Q: Which surface does the binder cover? The target is an archaeal CBS domain-containing protein, and the binder is a 63-residue minibinder.

Target: MTRDVMAICPEATLKDAHEMFQKYDFNSFPVIDDGHIVGIITKLDLLRAFSYGTKFRRSSFFDTLSEKVSDVMRTAIVSVSPNDDLQTVVDYMVEFALRSIPVVENDRVVGMISRDDLMQHLLLED

Starting binder: SPLELRLILVRQRMRKLRQMLRVAVKEGGPEAARRARELIRQLREARREERRLEREIRRARAQ

The two are predicted to dock like this:
Amino acid sequence: MTRDVMAICPEATLKDAHEMFQKYDFNSFPVIDDGHIVGIITKLDLLRAFSYGTKFRRSSFFDTLSEKVSDVMRTAIVSVSPNDDLQTVVDYMVEFALRSIPVVENDRVVGMISRDDLMQHLLLED
Amino acid sequence: SPLELRLILVRQRMRKLRQMLRVAVKEGGPEAARRARELIRQLREARREERRLEREIRRARAQ
Repeated sequence: MTRDVMAICPEATLKDAHEMFQKYDFNSFPVIDDGHIVGIITKLDLLRAFSYGTKFRRSSFFDTLSEKVSDVMRTAIVSVSPNDDLQTVVDYMVEFALRSIPVVENDRVVGMISRDDLMQHLLLED
Repeated sequence: SPLELRLILVRQRMRKLRQMLRVAVKEGGPEAARRARELIRQLREARREERRLEREIRRARAQ
């Protein structure tokens, strides 16, 4: 694994998360507190925060951007270990309609596997 | 055969575990997060057993 995992802290705002999604071409980020995964946030989770009631109005839009990642993140997440086989990754991605899945070892994120990464690997393996 | 029956049962258990995992993911929260981690652990163990049984069945069929 040759790249650091890009992550967000739980105290970050939704504005911070939006900026991360704008800066990096990822569909999700692990939420890490003191080196340990505590959740995951997706682009869809961010959008869902703006779909609730009066928060969709312009005056509530900026209030929503000030909400914390910990308020919208998913804490019951699907993950794999480095020792899980490719079939397990495929099965989880299909079963849970995932675009990415964290690779976790001892509660620490050691990587992220995207749907595109998996599809590219499958095509090269033939 | 006994091996094939055991494989069917492991696969049934894996389907049940995945269904329970789907419920935990939808519920969310600290208790659901704990359940999801345990369910993933159990799925990993079941996958190892499934692979073991598949190898044994292949060997038995080659005889």

A: The site spans the target's loop residues from Met73 to Asp85 and the helix that follows, through Phe96. Every structure and outcome here is computed, with nothing measured in a lab.

Q: Is binding lost with glutamate in place of the binder's Lys26, in its first helix?

A: No, a large gain is predicted. The starting design has no reliable placement on the target, whereas this one docks and becomes the current lead. Glu26 makes no consistent target contact, so contacts don't explain the gain.

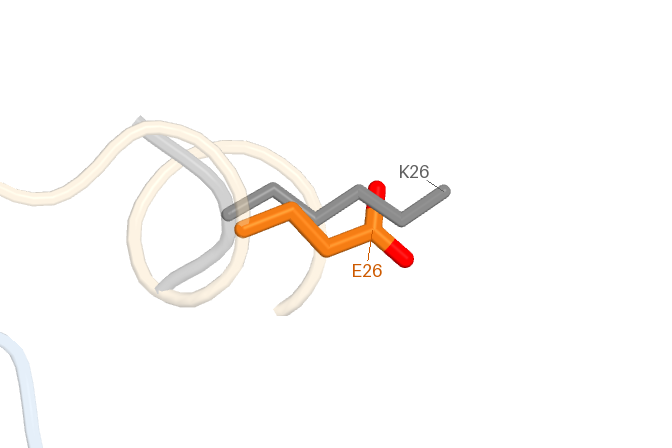
Glutamate in place of Lys26, with no target residue close enough to draw; close-ups show old side chains in gray, new ones in orange and target residues in blue. In every panel, a dashed line is a polar contact in that particular model; the text follows the consensus of the predictions, so the two can differ.

Q: Tell me if glutamate in place of Arg47, in the binder's second helix, compromises binding.

A: Yes, predicted binding is severely compromised. Arg47 forms a salt bridge with the target's Asp85 and rests against Gln87. Glutamate probably repels that aspartate, and no dependable pose remains.

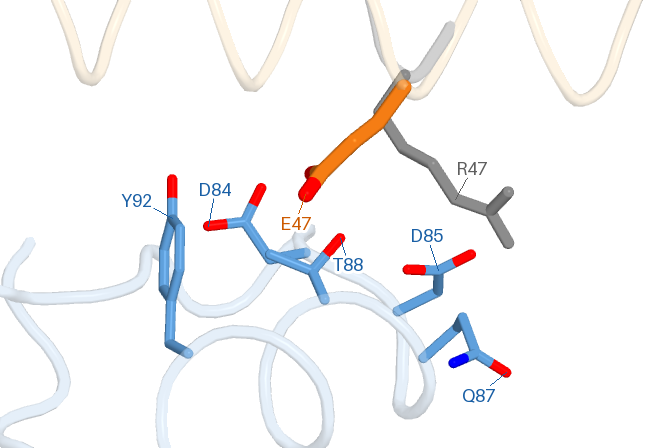
Glutamate in place of Arg47, laid onto the earlier pose near target Asp85 and Gln87.

Q: What does aspartate in place of the binder's Val25 do to binding?

A: It greatly weakens predicted binding. Val25, in the first helix, grazes the target's Ala76 and Val78. With aspartate the placement becomes uncertain, perhaps because a charge is costly to bury against nonpolar side chains.

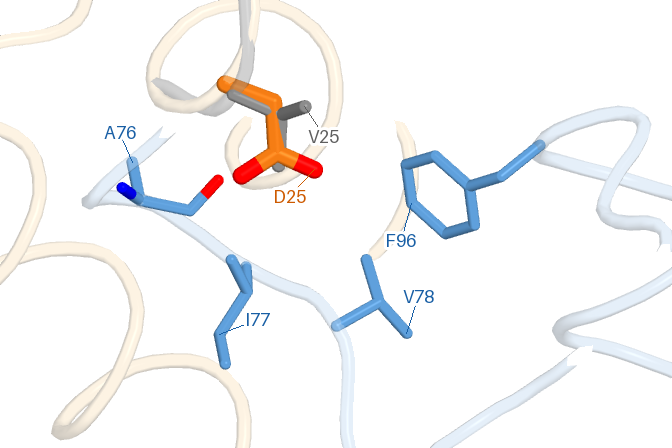
Aspartate in place of Val25, laid onto the earlier pose near target Ala76 and Val78.

Q: Would you expect methionine in place of Arg22 to help this binder engage the target?

A: No, it is expected to hinder engagement badly, leaving no trustworthy pose. From the first helix, Arg22 pairs with the target's Glu95 and lies against Phe96. Methionine could supply the nonpolar contact, so the missing charge is the likely problem.

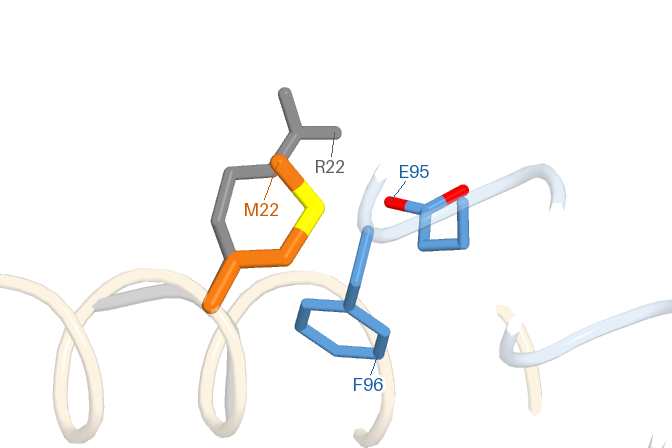
Methionine in place of Arg22, laid onto the earlier pose near target Glu95 and Phe96.

Q: Is leucine in place of the binder's Val25 harmful or helpful to the complex?

A: Helpful, by prediction. Where valine only brushes the target, leucine nestles against its Ala76, Ile77, Val78 and Phe96. The extra reach seems to fill a hydrophobic patch. This design, carrying Glu26 and Leu25, becomes the current lead.

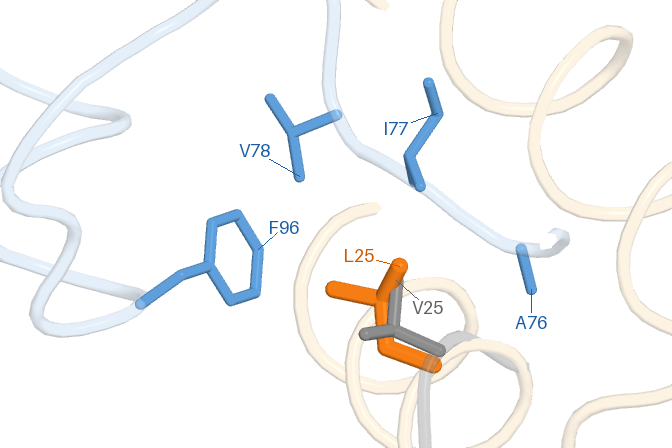
Leucine in place of Val25, with target Ala76, Ile77, Val78 and Phe96.

Q: What is the expected binding outcome of alanine in place of the binder's Arg18?

A: Probably much diminished binding. Arg18, in the first helix, leans on the target's Glu95. Alanine gives up both length and positive charge beside that acid, either of which may matter, and the binder no longer docks convincingly.

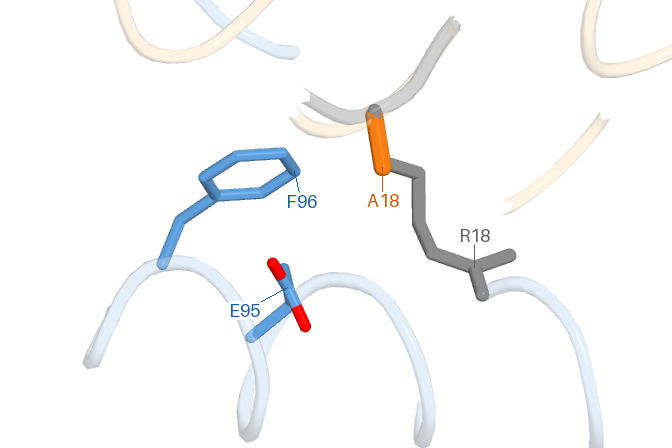
Alanine in place of Arg18, laid onto the earlier pose near target Glu95 and Phe96.

Q: Does binding suffer with glutamate in place of the binder's Arg44?

A: Yes, predicted binding declines sharply. Arg44, in the second helix, forms a salt bridge with the target's Asp84, while glutamate merely skims Ser79. The binder shifts, possibly through charge repulsion. Its Arg18 gains a salt bridge to target Glu95 and its Arg37 reaches Thr75, but Arg22 loses its bridge and Leu25 some of its packing.

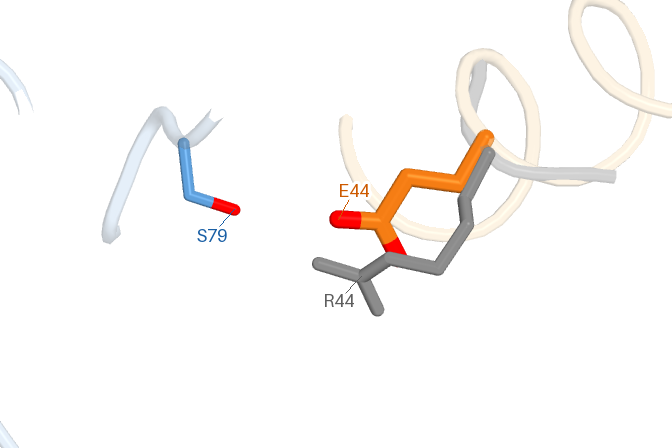
Glutamate in place of Arg44 near target Ser79, with the old binder laid onto the new pose.

Q: Tell me whether histidine in place of the binder's Leu25 compromises binding.

A: Yes, heavily, in the prediction. The binder adopts a different pose, with His25 making no lasting target contact. A polar ring appears to be a poor match for the hydrophobic patch that leucine fills.

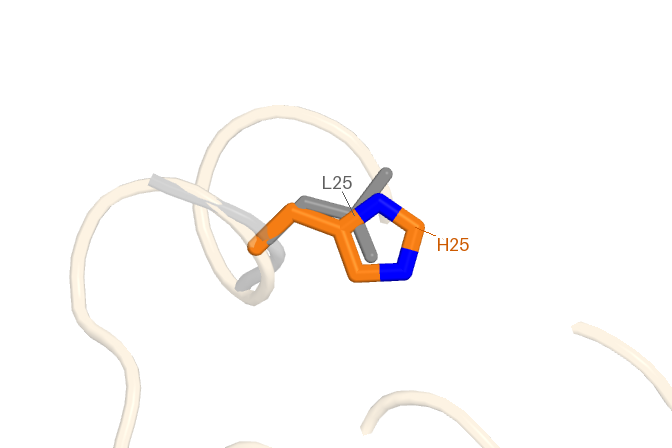
Histidine in place of Leu25, with the old binder laid onto the new pose and no target residue close enough to draw.

Q: What does aspartate in place of Gly28, in the loop between the binder's helices, do to binding?

A: It strengthens predicted binding. Glycine hardly meets the target's Ala76. Aspartate lies against target Arg74 in a salt bridge, and hydrogen-bonds to the Thr75 side chain and the backbone of Thr75 and Ala76. The binder's Leu25 and Gly29 also gain backbone hydrogen bonds, to Arg74 and Thr75 respectively, suggesting that the loop is now anchored. Asp28 joins Glu26 and Leu25 in the current lead.

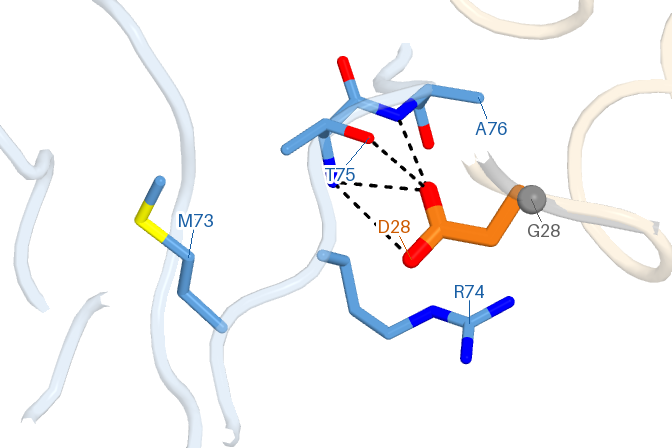
Aspartate in place of Gly28, with target Arg74, Thr75 and Ala76.

Q: Would you expect glutamine in place of the binder's Ile40 to help engagement?

A: No, it should hinder it, according to the prediction. Ile40, in the second helix, sits against the target's Val78. Glutamine instead hydrogen-bonds to the backbone of target Ile77 and Ser79, and the binder's Arg44 loses its bridge to Asp84. The new bonds apparently don't repay those losses.

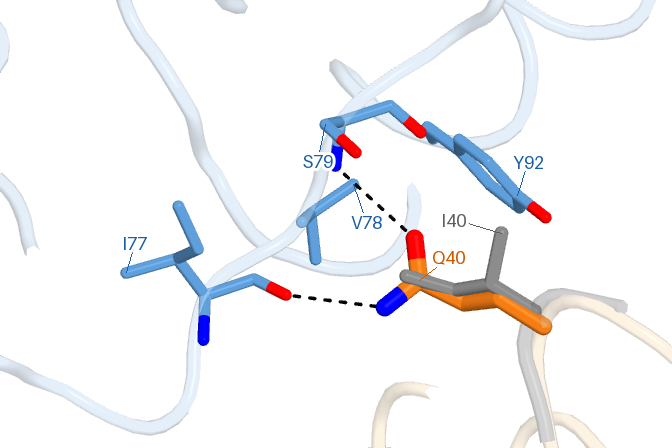
Glutamine in place of Ile40, with target Ile77, Val78 and Ser79.

Q: Is phenylalanine in place of the binder's Arg47 harmful or helpful?

A: It is predicted to be very harmful. The ring touches the target's Asp85, but the salt bridge and the Gln87 contact are gone. Bulk seems no substitute for charge pairing here.

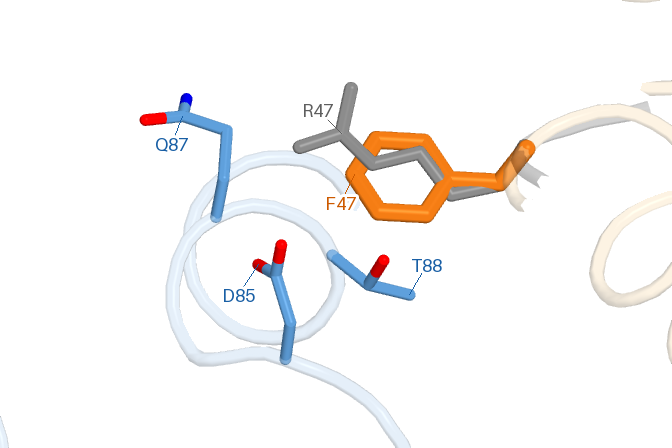
Phenylalanine in place of Arg47, with target Asp85, Gln87 and Thr88.

Q: What outcome is expected from tyrosine in place of the binder's Ala36?

A: Probably far weaker binding. Ala36, in the second helix, fits against the target's Ala76. With tyrosine no credible pose emerges, which suggests there is too little room for a ring.

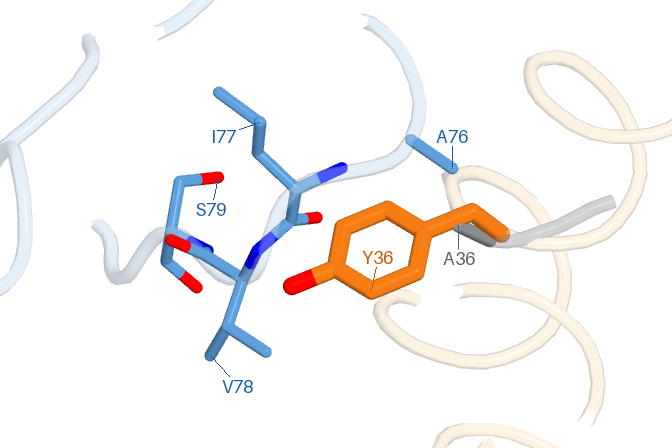
Tyrosine in place of Ala36, laid onto the earlier pose near target Ala76 and Val78.

Q: Is binding lost with asparagine in place of the binder's Asp28?

A: No, predicted binding is preserved at about the same level. Asparagine loses the salt bridge but still touches the target's Arg74 and keeps the hydrogen bonds to Thr75 and Ala76. Those bonds therefore seem to matter more than the charge. The current lead keeps Asp28.

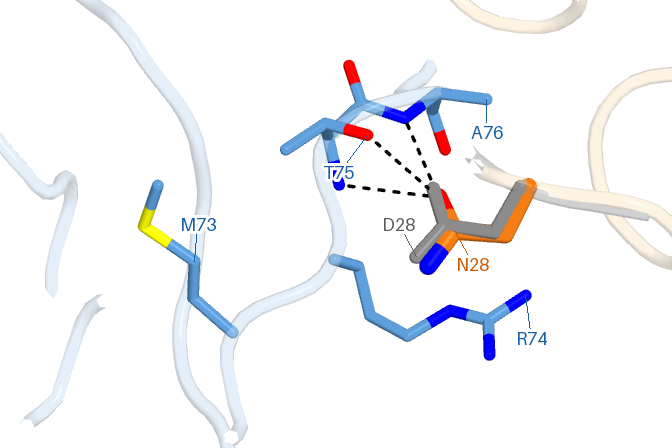
Asparagine in place of Asp28, with target Arg74, Thr75 and Ala76.

Q: Tell me if tryptophan in place of the binder's Asp28 compromises binding.

A: Yes, computed binding falls steeply. Tryptophan only grazes the target's Met73, making none of aspartate's hydrogen bonds, and the binder's Ala33 loses contact with target Ala76. The large ring probably cannot settle against this loop.

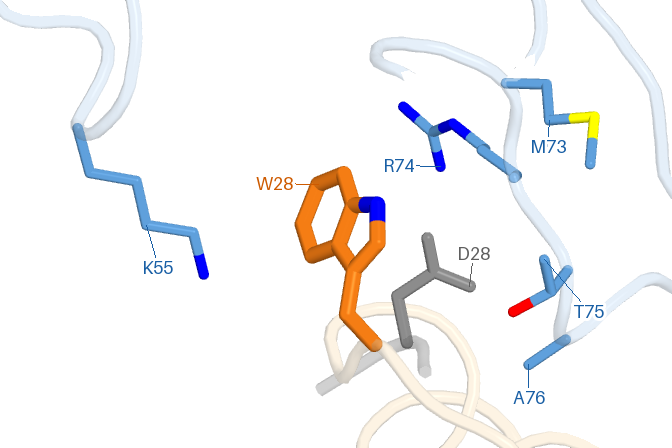
Tryptophan in place of Asp28, with target Met73, Arg74, Thr75 and Ala76.

Q: What does alanine in place of the binder's Asp28 do?

A: It weakens predicted binding greatly, and the placement becomes unreliable. A methyl group cannot hydrogen-bond to the target's Thr75 or Ala76. The earlier glycine does allow docking without those bonds, so alanine may also restrict the shape of the binder's loop.

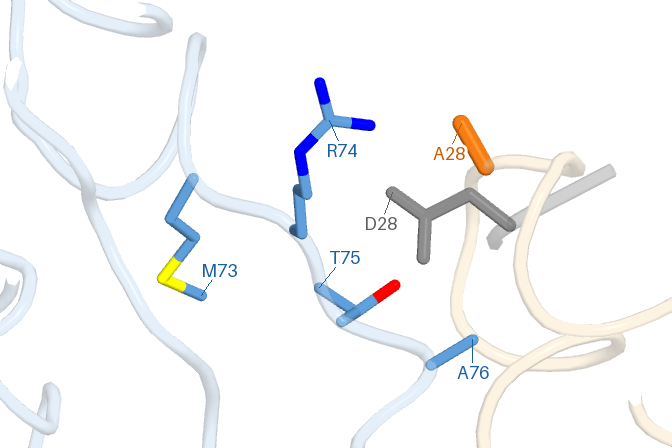
Alanine in place of Asp28, with target Arg74, Thr75 and Ala76.

Q: Would you expect lysine in place of the binder's Arg47 to help?

A: No, weaker engagement is expected. Lysine keeps the charge but has only glancing contact with the target's Asp85 and Thr88, with no salt bridge. Arginine's longer reach and broad guanidinium group appear to matter too.

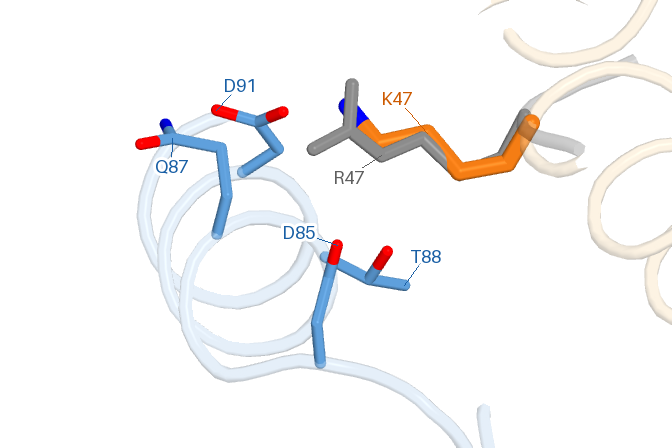
Lysine in place of Arg47, with target Asp85, Gln87 and Thr88.

Q: Is glutamate in place of Ala33, in the binder's second helix, harmful or helpful?

A: Strongly harmful in the modelled complex. Alanine tucks against the target's Thr75 and Ala76. Glutamate contacts Arg74 and hydrogen-bonds to Thr75, but the binder shifts, presumably to make room. Despite new contacts from its Arg18 and Arg37, its Arg22 loses the bridge to target Glu95, and Leu25 loses its hold on Arg74 and Ala76.

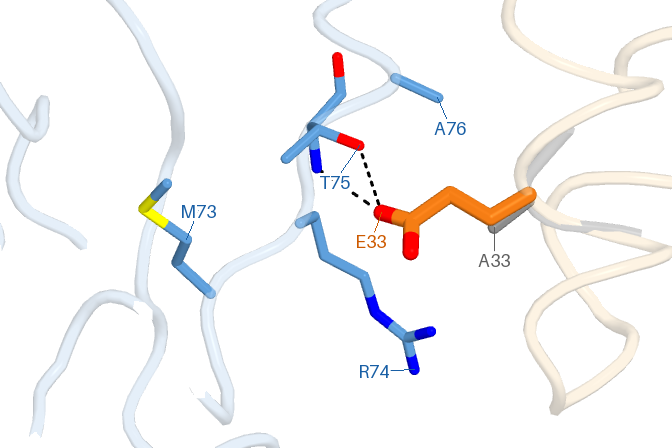
Glutamate in place of Ala33 near target Arg74, Thr75 and Ala76, with the old binder laid onto the new pose.

Q: What is the expected outcome of isoleucine in place of Leu21, in the binder's first helix?

A: Probably much poorer binding. Both side chains rest on the target's Phe96. The binder's Arg47 gains a hydrogen bond to target Thr88, while its Arg44 loses packing against Asp84. These small changes don't account for so large a drop.

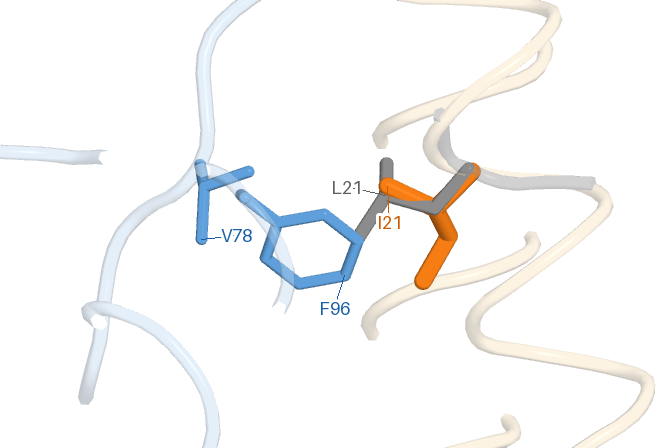
Isoleucine in place of Leu21, with target Val78 and Phe96.

Q: Is binding lost with phenylalanine in place of the binder's Leu25?

A: Yes, a large decline is predicted, with no well-defined pose. Phenylalanine is hydrophobic, but its rigid ring is probably too large for the space leucine occupies among the target's Ala76, Ile77, Val78 and Phe96.

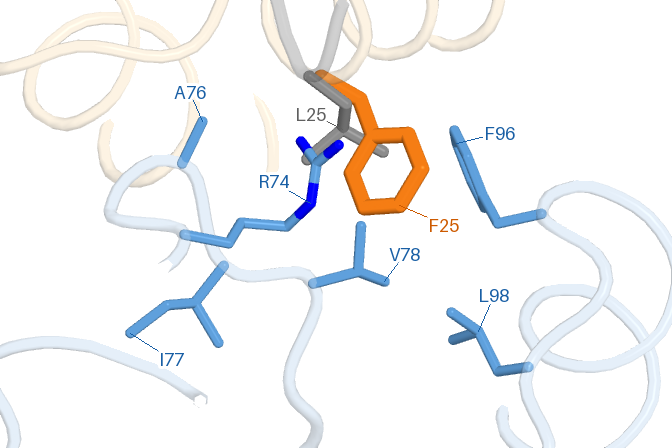
Phenylalanine in place of Leu25, with target Ala76, Ile77, Val78 and Phe96.

Q: Which design comes out best overall?

A: The one carrying Leu25, Glu26 and Asp28. It has a confidently modelled interface and far better predicted binding than the start.

Final binder: SPLELRLILVRQRMRKLRQMLRVALEEDGPEAARRARELIRQLREARREERRLEREIRRARAQ

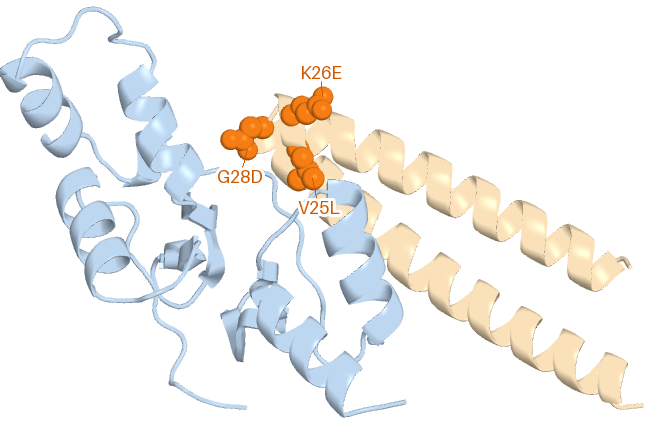
The final complex, with the target pale blue, the binder pale orange and side chains that differ from the start as orange spheres.

Q: What does this target want from a binder?

A: The predictions favor closely fitted aliphatic side chains at the center: binder Leu21, Leu25 and Ile40 against the target's Val78 and Phe96 patch. Position 25 does best with leucine, less well with valine and poorly with charged or aromatic residues. Alanines suit binder positions 33 and 36, close against the target's loop, while position 28 favors aspartate or asparagine, which hydrogen-bond to it.

Around that center, they favor arginines facing the target's acids: binder Arg18 and Arg22 at Glu95, Arg44 at Asp84 and Arg47 at Asp85. Binder Leu43 on target Tyr92 and Arg51 on Asp85 also make contact but are untested, and Glu26 is favored without an evident contact.

They disfavor removing those arginine charges, crowding the tight positions and trading hydrophobic packing for hydrogen bonds. Even conservative substitutions, such as lysine at 47 or isoleucine at 21, lower predicted binding.